Student: The target is the Peptidase S24 and S26 domain protein from Thermodesulfobium, and the binder is an antibody Fv.
Target sequence: MQRTGFPSPARNYEKLDLDFNKLLIDSPSSTFFFKTKRDYKELGLKNGDIIIVDRSKNPKKSVLSVVLLDGRLTIKDTSDIKPETEIFGKITYVIRKL
Starting design, VH and VL: VH: QVQLQQSGAEVKKPGESLKISCEASGYISEDDWIGWVRQMPGKGLEWMGIILPDDSLTRYSPPFQGQVTITADRSITTAYLEWSSLKASDTAMYYCARREINTSYGKWDPWGQGTLVTVSS VL: DIQMTQSPDSLAVSLGERATINCESSQTLSINMFGVNPLAWYQQKPGQPPKLLISWTLELASGVPDRFSGSGSGTSFTLTISSLQAEDVAVYYCQQIYSRPRTFGQGTRLEIK

Here is the predicted structure of the unmutated complex.
């Protein structure tokens, strides 16, 4: 049972008021991080992307969600509706290491 | 705010056809799922199947595949559960329920009030 | 199919006391690395349709009093009513939403002692 936000990378040299936890996480208790294990080309995601998922947010507007399908989590556009789909949470950010 | 109103109780004989309805009132998205649940007398709940009324896309739980037909009429926001030939074992309470699409919880709410179907000779 | 078995089949609890209902699945409902499992609890009062109480093991549905709570993981799950009220007399069902068909437990009847 581990929830993680990124520690702030702020150092003396940055002088920017940038805190990834504040920037990326609205509701820490409902926020999850996943690493993709394949490409989702039609959704613009690549293997190794980090996705941030917020279970407290309503994914009604055209967005990506993590869904549960027969014991497996996967990613769907919310417009791709199927009866067997259980919504886990809304994807709020994608982080890609270049 | 959404309410589901089911058709009234039915008393039927084996071999007869039956179509019961579940009408949604209030705002319901054409993307919301409607599902049907059977509760046999003195027994628990069994999901029968679900439909997305906009696309008439249906999924049945295996025991009910080929035993009933679930349909919908999007123009009046109504889903239907239909038997072509009733059996005495179809005697049960039947509930419909709505699942709001794109909720993060996969929640079925609200439920209809139930339709009692009695099949006896 | 995943079988869901509740215990006890019925119980009687005094007003204001704690009630505990257990639910066991025939296979794990764990999804790797999550603190929650896809398990729901429903309440059905006499003559009424079922009402969702808890989803994803521990998440209270809107309008559900906080005396209701859920816990568990893997194959073992619990619904707890911390201080029983007269209005809580009902049959309680667990349901797995891990895979199709989404099966219910057989129900637990809760009564006032």
């Amino acid at each position: 049972m581990q929830r993680t936000g990124f520690p702030s990378p702020a150092r003396n040299y940055e002088k920017l008021d940038l805190d990834f936890n504040k920037l990326l996480i609205d509701s820490p208790s409902s926020t999850f991080f996943f690493k993709t294990k394949r490409d989702y080309k039609e959704l613009g995601l690549k293997n190794g992307d980090i996705i941030i998922v917020d279970r407290s947010k309503n994914p009604k507007k055209s967005v990506l969600s993590v869904v549960l399908l027969d014991g497996r989590l996967t990613i769907k556009d919310t417009s791709d509706i199927k009866p067997e789909t259980e919504i886990f949470g809304k994807i709020t950010y994608v982080i890609r290491k270049l | 705010q959404v309410q589901l109103q089911q058709s009234g109780a039915e008393v039927k004989k084996p071999g007869e056809s039956l179509k019961i309805s579940c009408e949604a009132s209030g705002y319901i998205s054409e993307d919301d799922w409607i599902g049907w649940v059977r509760q046999m007398p003195g027994k628990g709940l069994e999901w029968m199947g679900i439909i997305l009324p906009d696309d008439s896309l249906t999924r049945y739980s295996p025991p009910f595949q080929g035993q009933v037909t679930i349909t919908a009429d999007r123009s009046i926001t109504t889903a239907y559960l239909e038997w072509s030939s009733l059996k005495a074992s179809d005697t049960a309470m039947y509930y419909c329920a709505r699942r709001e699409i794109n909720t993060s919880y996969g929640k079925w709410d609200p439920w209809g009030q139930g339709t009692l179907v009695t099949v006896s000779s | 199919d995943i079988q869901m078995t509740q215990s006890p089949d019925s119980l009687a609890v005094s007003l204001g006391e704690r009630a505990t209902i257990n639910c066991e699945s025939s296979q794990t409902l764990s999804i790797n690395m999550f603190g929650v499992n896809p398990l729901a609890w429903y309440q059905q009062k006499p003559g009424q349709p079922p009402k969702l109480l808890i989803s994803w093991t521990l998440e209270l549905a809107s309008g559900v009093p906080d005396r209701f709570s859920g816990s568990g993981s893997g194959t073992s799950f619990t619904l707890t009513i911390s201080s029983l009220q007269a209005e809580d007399v009902a049959v309680y069902y667990c349901q797995q939403i891990y895979s199709r068909p989404r099966t219910f437990g057989q129900g637990t009847r809760l009564e006032i002692k």
Every structure and every effect on binding discussed here is computed, taken from a structure prediction model's scoring of the interface, and none of it is measured.

Student: Trial 1 makes one mutation in the starting design, VH Ile101Pro, in CDR-H3. I'm counting residues straight along each chain. What does it do?

Tutor: It is expected to be a weaker binder, so the starting design stays the best design so far. The contacts can't tell us why. Neither version is placed on the target with any confidence, so there is no trustworthy before and after at 101. In general, proline stiffens a loop and removes a backbone hydrogen-bond donor, but whether that matters here is open.

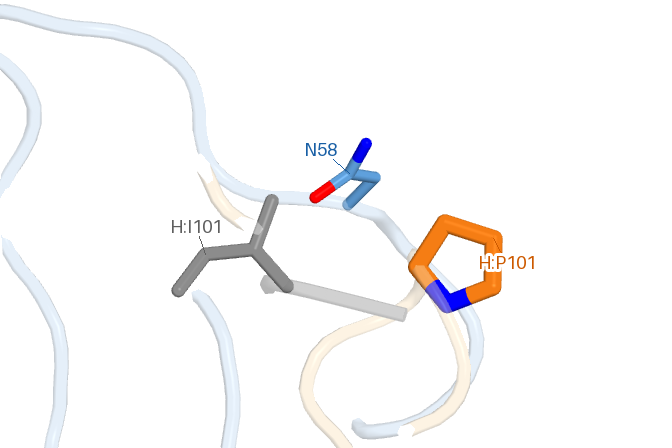
Close-up of VH Ile101Pro, old side chain in gray, new one in orange and the target's Asn58 in blue, with the old binder laid onto the new pose. Here and below, any dashes link polar atoms that lie close in one sampled model; the text follows the consensus of the predictions, so the two can differ.

Student: Trial 2 combines three mutations in the starting design: VH Leu57Asp in CDR-H2, VH Asn102Tyr in CDR-H3 and VL Val36Ile in CDR-L1. How does the set fare?

Tutor: The triple mutant is predicted to bind more tightly, and it becomes the best design so far. There is no reliable earlier pose to compare with, but now VH Tyr102 lies against the target's Lys60, Lys61 and Thr78, and VL Ile36 touches its Phe88. VH Asp57 has no lasting contact yet. A tyrosine ring can cover the long carbon chains of lysines, which may help, but the three changes came together and none can be credited alone.

Student: Trial 3 also brings three mutations: VH Ser104Trp in CDR-H3, VL Phe34Ile in CDR-L1 and VL Tyr98Thr in CDR-L3. Ser104 hydrogen-bonds through its side chain to the backbone of the target's Arg55. Does the new set improve on that?

Tutor: No, predicted affinity decreases, and the best design so far is unchanged. VH Trp104 covers the target's Arg55, Ser56 and Asn58 but gives up serine's hydrogen bond, and neighbouring VH Thr103 lets go of Asn58. VL Ile34 still meets the target's Phe34 and adds Leu73 and Phe88. VL Thr98 keeps the backbone pairing with Gly71 but loses the tyrosine's packing there. The lost polar contact at 104 is one possible cause, though the trial can't separate the three.

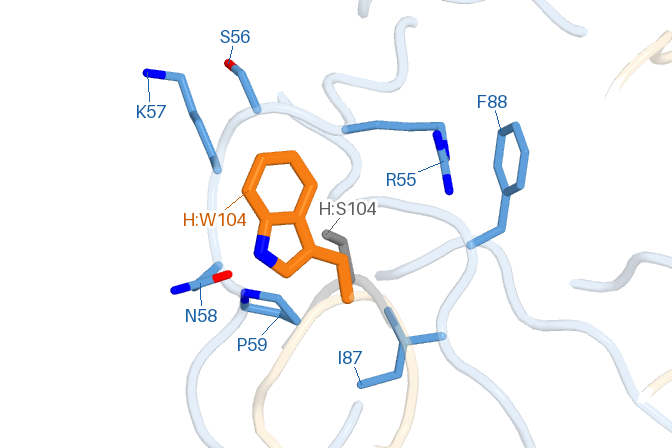
Close-up of VH Ser104Trp with the target's Arg55, Ser56, Lys57, Asn58, Pro59, Ile87 and Phe88.

Student: Trial 4 is a single mutation, VH Ile50Tyr in CDR-H2. The isoleucine sits against the target's Pro83. What happens with tyrosine?

Tutor: The mutant is expected to be a stronger binder and is carried forward as the best design so far. Tyr50 rests on the same Pro83, so the contact at 50 hardly explains the gain. More changes nearby: VH Asp57 now forms a salt bridge with the target's Lys82, VH Arg59 lies along that lysine, and VH Trp108 reaches Pro83. Against this, VH Thr103 loses Asn58 and VL Trp56 loses Arg55. The gain may come from this wider rearrangement.

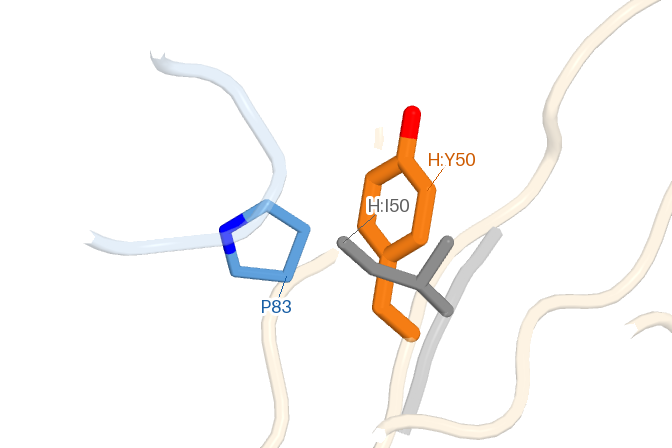
Close-up of VH Ile50Tyr with the target's Pro83.

Student: Trial 5 tries VH Gly106Ala in CDR-H3. Gly106 uses its backbone to hydrogen-bond to the target's Glu86. Does an added methyl group matter?

Tutor: Hardly at all: predicted affinity is about level, and the glycine stays in the best design so far. The alanine makes the same backbone hydrogen bond to Glu86. Since that bond doesn't involve the side chain, a group as small as methyl plausibly leaves it alone.

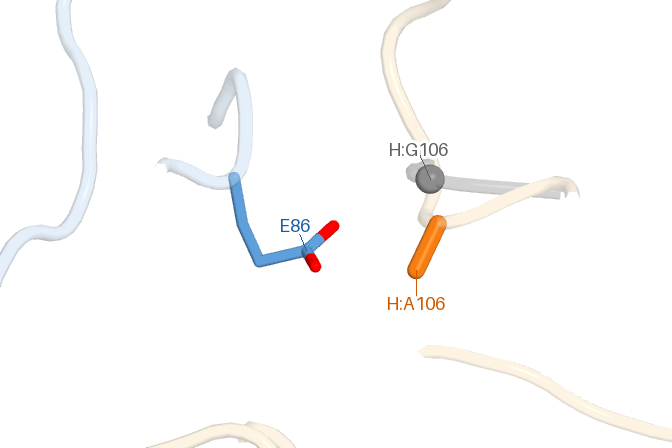
Close-up of VH Gly106Ala with the target's Glu86.

Student: Trial 6 moves to the light chain with VL Ile97Phe in CDR-L3. The isoleucine touches the target's Glu86. Is a ring better or worse there?

Tutor: Better, by the predictions: the mutant is predicted to bind more tightly and is the new best design so far. Phe97 still lies against Glu86, while VL Ile36 picks up the target's Phe32 and Arg55. There are losses too, as VH Arg99 and VH Trp108 no longer pack against Pro83 and VH Tyr102 leaves Lys60. Phenylalanine's larger surface may help settle the light chain, but the contacts are mixed and don't prove it.

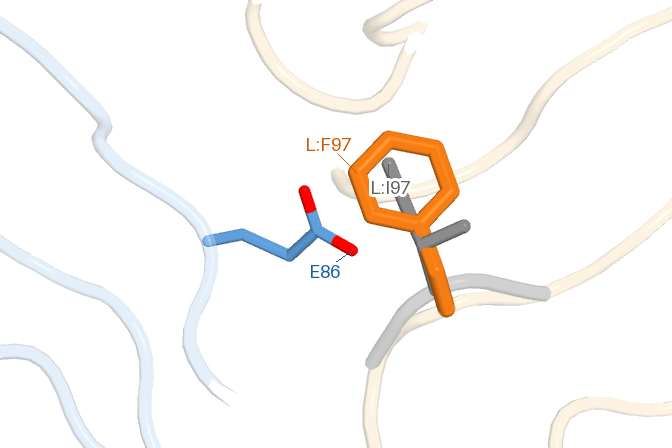
Close-up of VL Ile97Phe with the target's Glu86.

Student: Trial 7 is VL Glu59Phe in CDR-L2. The glutamate forms a salt bridge with the target's Arg55. Can an aromatic ring take its place?

Tutor: Not according to the model, which expects a weaker binder, so Glu59 stays. Phe59 does lie against Arg55, but it has no negative charge to offer the arginine, and that is the likeliest reason for the drop. Elsewhere VH Glu30 gains a salt bridge with Lys61, and VL Trp56 and VH Tyr105 gain packing, while VL Ser99 and VL Arg100 lose contacts with Asp70.

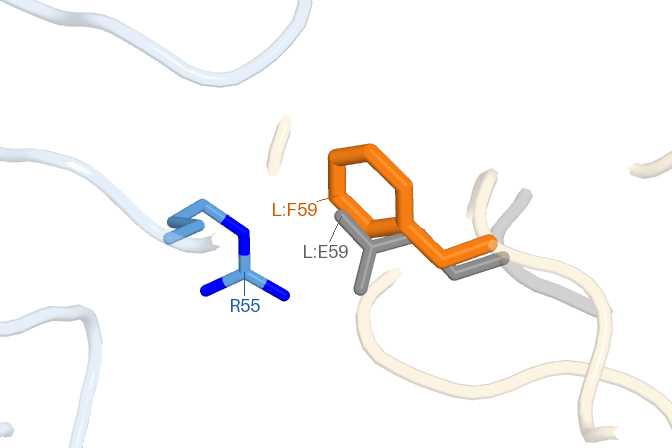
Close-up of VL Glu59Phe with the target's Arg55.

Student: Trial 8 is VH Asp57Leu in CDR-H2, which puts back the starting residue. Asp57 is currently paired with the target's Lys82. What does leucine do now?

Tutor: Predicted affinity decreases, and the best design so far keeps Asp57. Leu57 turns to Pro83 instead, and being uncharged it can't form the salt bridge with Lys82. The disturbance spreads: VH Asp31 loses its salt bridge with Lys61, and VH Tyr50 comes off Pro83. New contacts, including a salt bridge from VL Arg100 to Glu84, don't make up for it. A reasonable inference is that an acid suits this lysine-rich edge better than a greasy side chain.

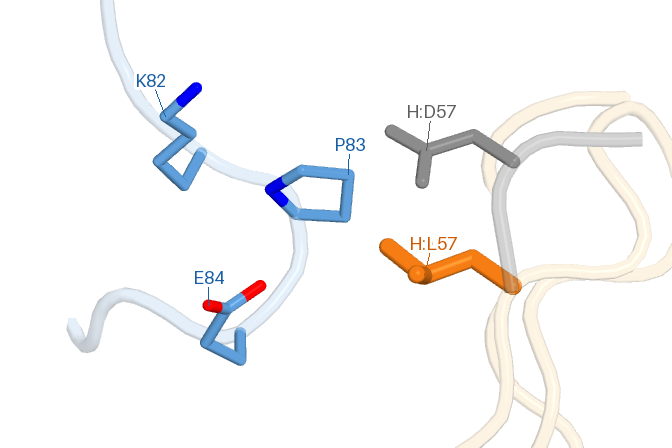
Close-up of VH Asp57Leu with the target's Lys82, Pro83 and Glu84.

Student: Trial 9 is VL Trp56Tyr in CDR-L2, one aromatic for another. The tryptophan covers the target's Leu68 and Phe88. Is tyrosine enough?

Tutor: It falls short: the mutant is predicted to bind more weakly, and Trp56 is kept. Tyr56 holds on to Phe88 and gains Arg55 but no longer reaches Leu68. VL Phe97 picks up Leu68, yet VL Arg102 loses a hydrogen bond to the backbone of Glu84, and VL Ile36 loses Arg55. Tyrosine is smaller and more polar, so it may simply cover this greasy patch less well.

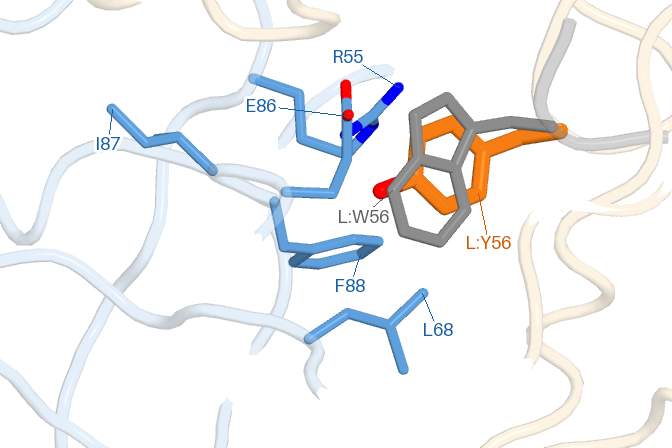
Close-up of VL Trp56Tyr with the target's Arg55, Leu68, Glu86, Ile87 and Phe88.

Student: Trial 10 is VH Arg99Thr in CDR-H3. The arginine's side chain hydrogen-bonds to the backbone of the target's Pro83 and Thr85 and forms a salt bridge with Glu86. How much rides on it?

Tutor: A great deal, it seems, because predicted affinity decreases sharply. The best design so far keeps Arg99. Thr99 only rests on Pro83, and both the hydrogen bonds and the salt bridge are gone. VL Ile36 also loses Phe32 and Arg55. Threonine is short and uncharged, so it can't answer the negative charge of Glu86, which probably accounts for much of the fall.

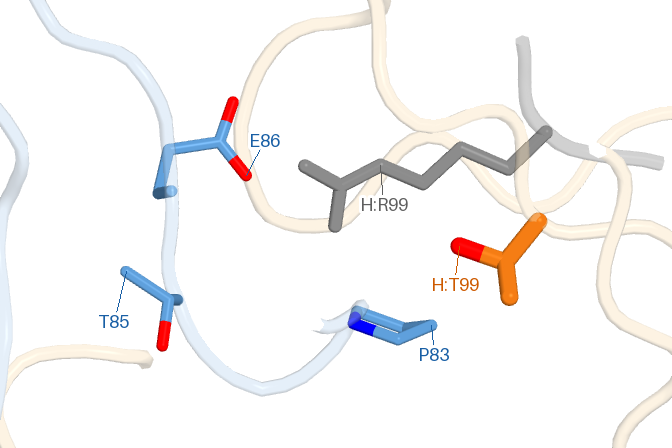
Close-up of VH Arg99Thr with the target's Pro83, Thr85 and Glu86.

Student: Trial 11 is VL Ile31Trp in CDR-L1. Ile31 nestles against the target's Leu68 and Leu73. Would a much larger hydrophobic side chain hold them better?

Tutor: The prediction says far from it: this is expected to be a much weaker binder, and Ile31 remains. With Trp31 the model no longer settles on a dependable pose, so there are no new contacts to read. Tryptophan is greasy like isoleucine but far bulkier, so the likeliest problem is size.

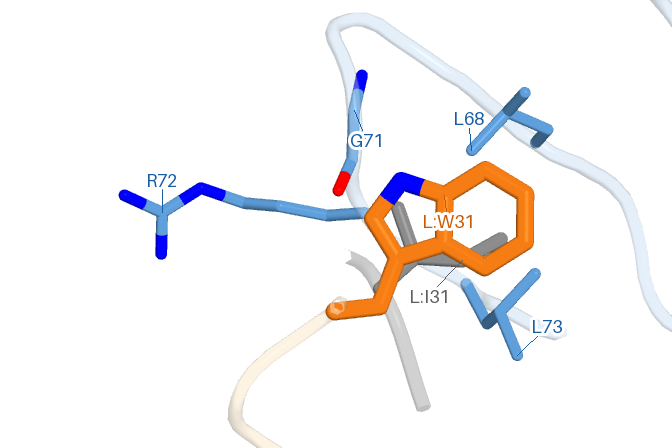
Close-up of VL Ile31Trp with the target's Leu68, Gly71, Arg72 and Leu73.

Student: Trial 12 makes three mutations at once: VH Ser104Thr in CDR-H3, and VL Tyr98Phe and VL Arg100Ser, both in CDR-L3. Arg100 forms a salt bridge with the target's Asp70, so what does the exchange do?

Tutor: The combination is predicted to bind more tightly and becomes the best design so far. VH Ser104 had no lasting contact in the previous pose; Thr104 hydrogen-bonds through its side chain to the backbone of Arg55 and also packs there. VL Phe98 keeps both the backbone pairing and the packing at Gly71. VL Ser100 gives up the links to Asp70 and only grazes Glu84. VH Tyr102 regains Lys60, and VL Trp56 regains Arg55. Threonine, both polar and compact, may suit position 104, but the credit can't be divided.

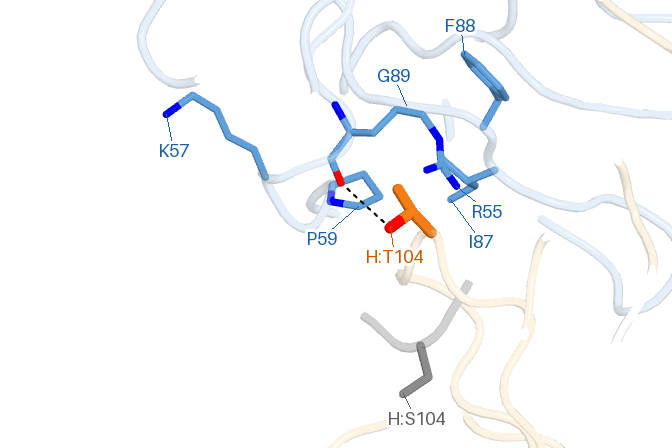
Close-up of VH Ser104Thr with the target's Arg55, Lys57, Pro59, Ile87, Phe88 and Gly89, with the old binder laid onto the new pose.

Student: Trial 13 is VH Tyr50Ile, the reverse of an earlier mutation, now in a changed background. Both residues have been seen against the target's Pro83. Does the choice still matter?

Tutor: Barely, since predicted affinity stays about the same, and Tyr50 is retained. Ile50 also sits on Pro83, and VH Arg59 joins it there. VH Asp57 loses its salt bridge with Lys82, and VL Arg102 loses a hydrogen bond to the backbone of Pro83, apparently at little cost. Both side chains are nonpolar enough to cover a proline, and tyrosine's earlier advantage seems to have depended on the rest of the design.

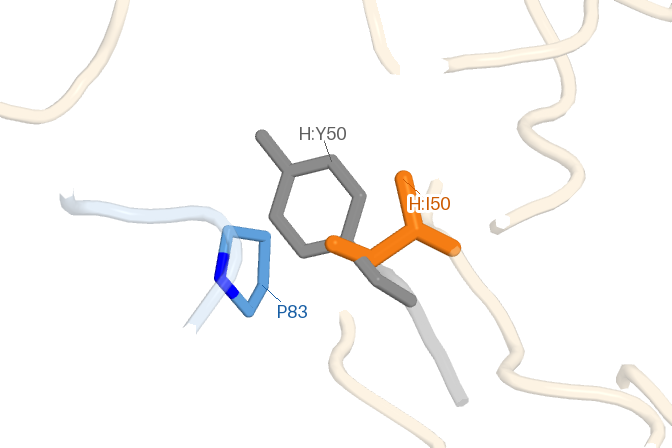
Close-up of VH Tyr50Ile with the target's Pro83.

Student: Trial 14 puts three mutations into CDR-H3: VH Ile101Pro, VH Thr103Asp and VH Lys107Arg. Ile101 now has a clear place against the target's Ile81 and Pro83. What follows?

Tutor: The triple mutant is expected to be a weaker binder and is not carried forward. Pro101 makes only slight contact with Ile81 and Ile87. Asp103, like Thr103 before it, is marginal near Asn58, and position 107 has no steady contact either way. VH Thr104 gains hydrogen bonds to Asn58, but VH Asp57 loses Lys82 and VH Tyr102 loses its hydrogen bond to the backbone of Thr78. Poorer hydrophobic cover at 101 is a plausible cause, not an isolated one.

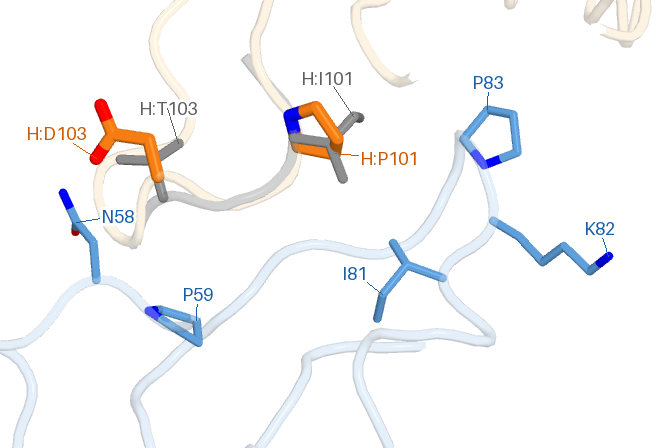
Close-up of VH Ile101Pro and VH Thr103Asp with the target's Asn58, Pro59, Ile81, Lys82 and Pro83.

Student: Trial 15 returns to CDR-H3 with VH Arg99Lys. Lysine keeps the positive charge. Is that sufficient?

Tutor: Very nearly, as predicted affinity is about unchanged, and the best design so far keeps its arginine. Lys99 maintains the salt bridge with Glu86 but loses the hydrogen bond to the backbone of Thr85, and VH Tyr102 comes away from Lys60. Set beside the threonine result, this suggests that a positive charge is the main requirement at 99.

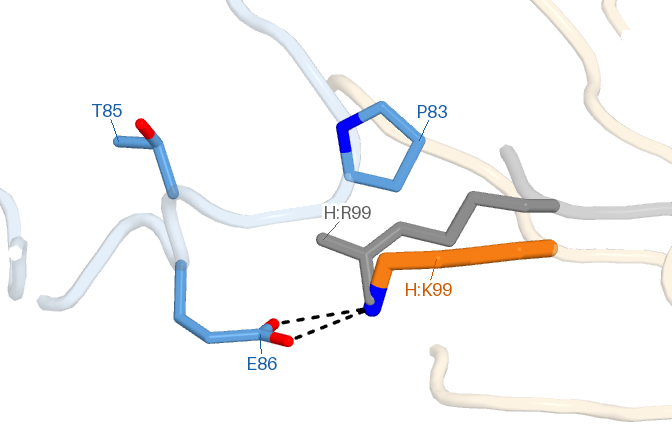
Close-up of VH Arg99Lys with the target's Pro83, Thr85 and Glu86.

Student: Trial 16 combines VH Trp33Leu in CDR-H1 with VH Ile101Pro and VH Thr103Asp in CDR-H3. Trp33 covers the target's Lys82 and Pro83. What is the result?

Tutor: Predicted affinity decreases greatly, and the best design so far stands. Leu33 still meets Pro83 and adds Glu84 but loses Lys82. Pro101 keeps Pro83 and loses Ile81, while Asp103 gains a hydrogen bond to Asn58. VH Asp57 again loses its salt bridge, and VH Tyr102 loses Lys60 and its hydrogen bond to the backbone of Thr78. Leucine offers less surface than tryptophan, which may contribute, but no single mutation can be blamed.

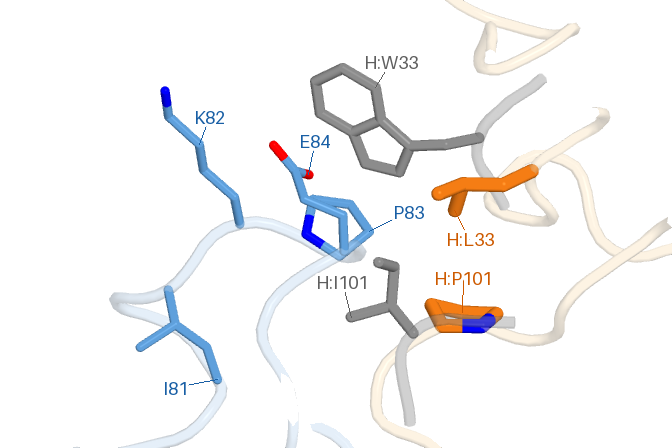
Close-up of VH Trp33Leu and VH Ile101Pro with the target's Ile81, Lys82, Pro83 and Glu84.

Student: Trial 17 is VL Ser99Ala in CDR-L3. Ser99 is only marginally in contact with the target's Asp70 and Gly71. Does losing the hydroxyl change anything?

Tutor: Next to nothing: the two are predicted to bind about equally well, and Ser99 stays. Ala99 has no steady contact with the target. With so little there to begin with, a small trim plausibly costs little.

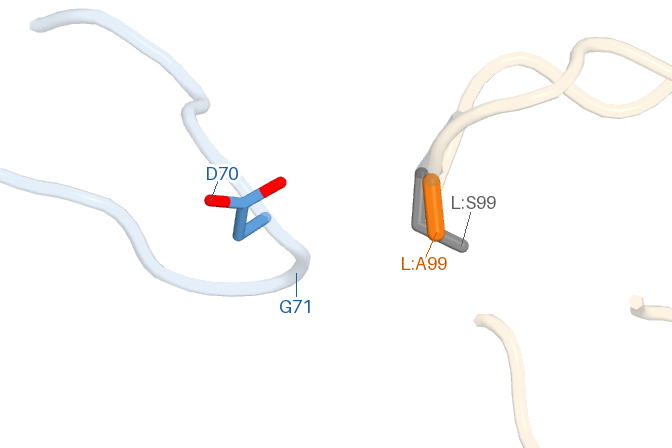
Close-up of VL Ser99Ala with the target's Asp70 and Gly71.

Student: Trial 18 joins VH Glu30Ile in CDR-H1, VH Tyr102Ile in CDR-H3 and VL Glu59Asp in CDR-L2. Tyr102 touches the target's Lys60, Lys61, Thr78 and Ile81 and hydrogen-bonds to the backbone of Thr78. What becomes of all that?

Tutor: The set is predicted to bind more weakly, so it is not adopted. VH Ile102 keeps Lys60 and Lys61 and adds Pro59, but loses Thr78 and Ile81. Isoleucine has no hydroxyl, so the side-chain hydrogen bond goes too, which is a likely part of the drop. VH Glu30 had only a faint contact with Lys61, and Ile30 has none. VL Asp59 preserves the salt bridge with Arg55. VH Asp57 loses Lys82, and the effects remain entangled.

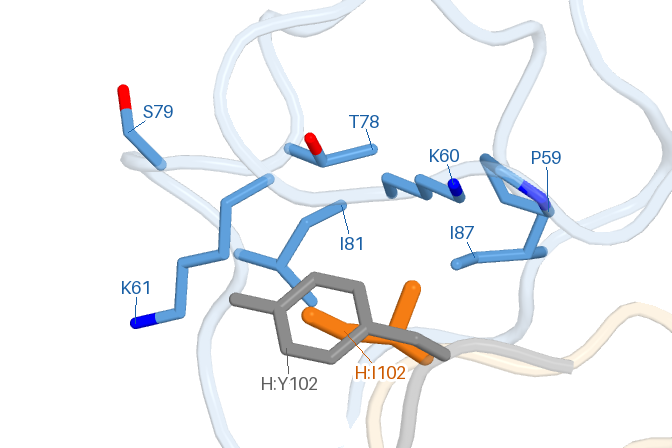
Close-up of VH Tyr102Ile with the target's Pro59, Lys60, Lys61, Thr78, Ser79, Ile81 and Ile87.

Student: Which design finishes as the best overall, and what does its interface look like?

Tutor: It is the one from trial 12, expected to be a far stronger binder than the starting design, with a predicted interface of moderate confidence.
Final design, VH and VL: VH: QVQLQQSGAEVKKPGESLKISCEASGYISEDDWIGWVRQMPGKGLEWMGYILPDDSDTRYSPPFQGQVTITADRSITTAYLEWSSLKASDTAMYYCARREIYTTYGKWDPWGQGTLVTVSS VL: DIQMTQSPDSLAVSLGERATINCESSQTLSINMFGINPLAWYQQKPGQPPKLLISWTLELASGVPDRFSGSGSGTSFTLTISSLQAEDVAVYYCQQFFSSPRTFGQGTRLEIK

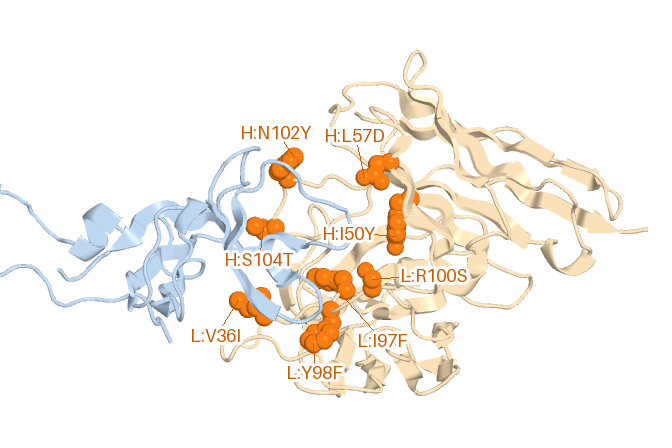
The whole final complex, target in pale blue and binder in pale orange, with the side chains that differ from the start as orange spheres.

Student: So what does this target want from a binder?

Tutor: The predictions favor matching three kinds of surface. The first is greasy, around the target's Phe32, Phe34, Leu68, Leu73 and Phe88. It takes hydrophobic light-chain residues: a medium-sized one at VL 31, where tryptophan is predicted to fail badly, and a broad tryptophan at VL 56, where tyrosine does less well. VL Phe34 and VL Ile36 also sit here, though they were changed only alongside others.

The second is charged. VH 99 wants a positive side chain facing Glu86; arginine and lysine score alike, and threonine is far worse. VL 59 wants an acid for Arg55, since phenylalanine does worse and aspartate keeps the salt bridge, though it was tried only in a mixed set. At VH 57, near Lys82, aspartate beats leucine, yet its salt bridge can vanish without much loss, so that contact alone isn't decisive. VH Asp31 with Lys61 and VL Arg102 with Glu86 fit the same pattern but were never mutated.

The third is the ridge around Ile81 and Pro83, covered by VH Trp33, Tyr50 and Ile101. Tyrosine and isoleucine are both acceptable at 50. Proline at 101 appears only in weaker designs, twice in company, so it is best avoided. Close by, a tyrosine at VH 102 and a small polar residue such as threonine at VH 104 look favorable, with the doubt that comes from combined mutations. VH 106 and VL 99 tolerate alanine and offer little to gain from that change.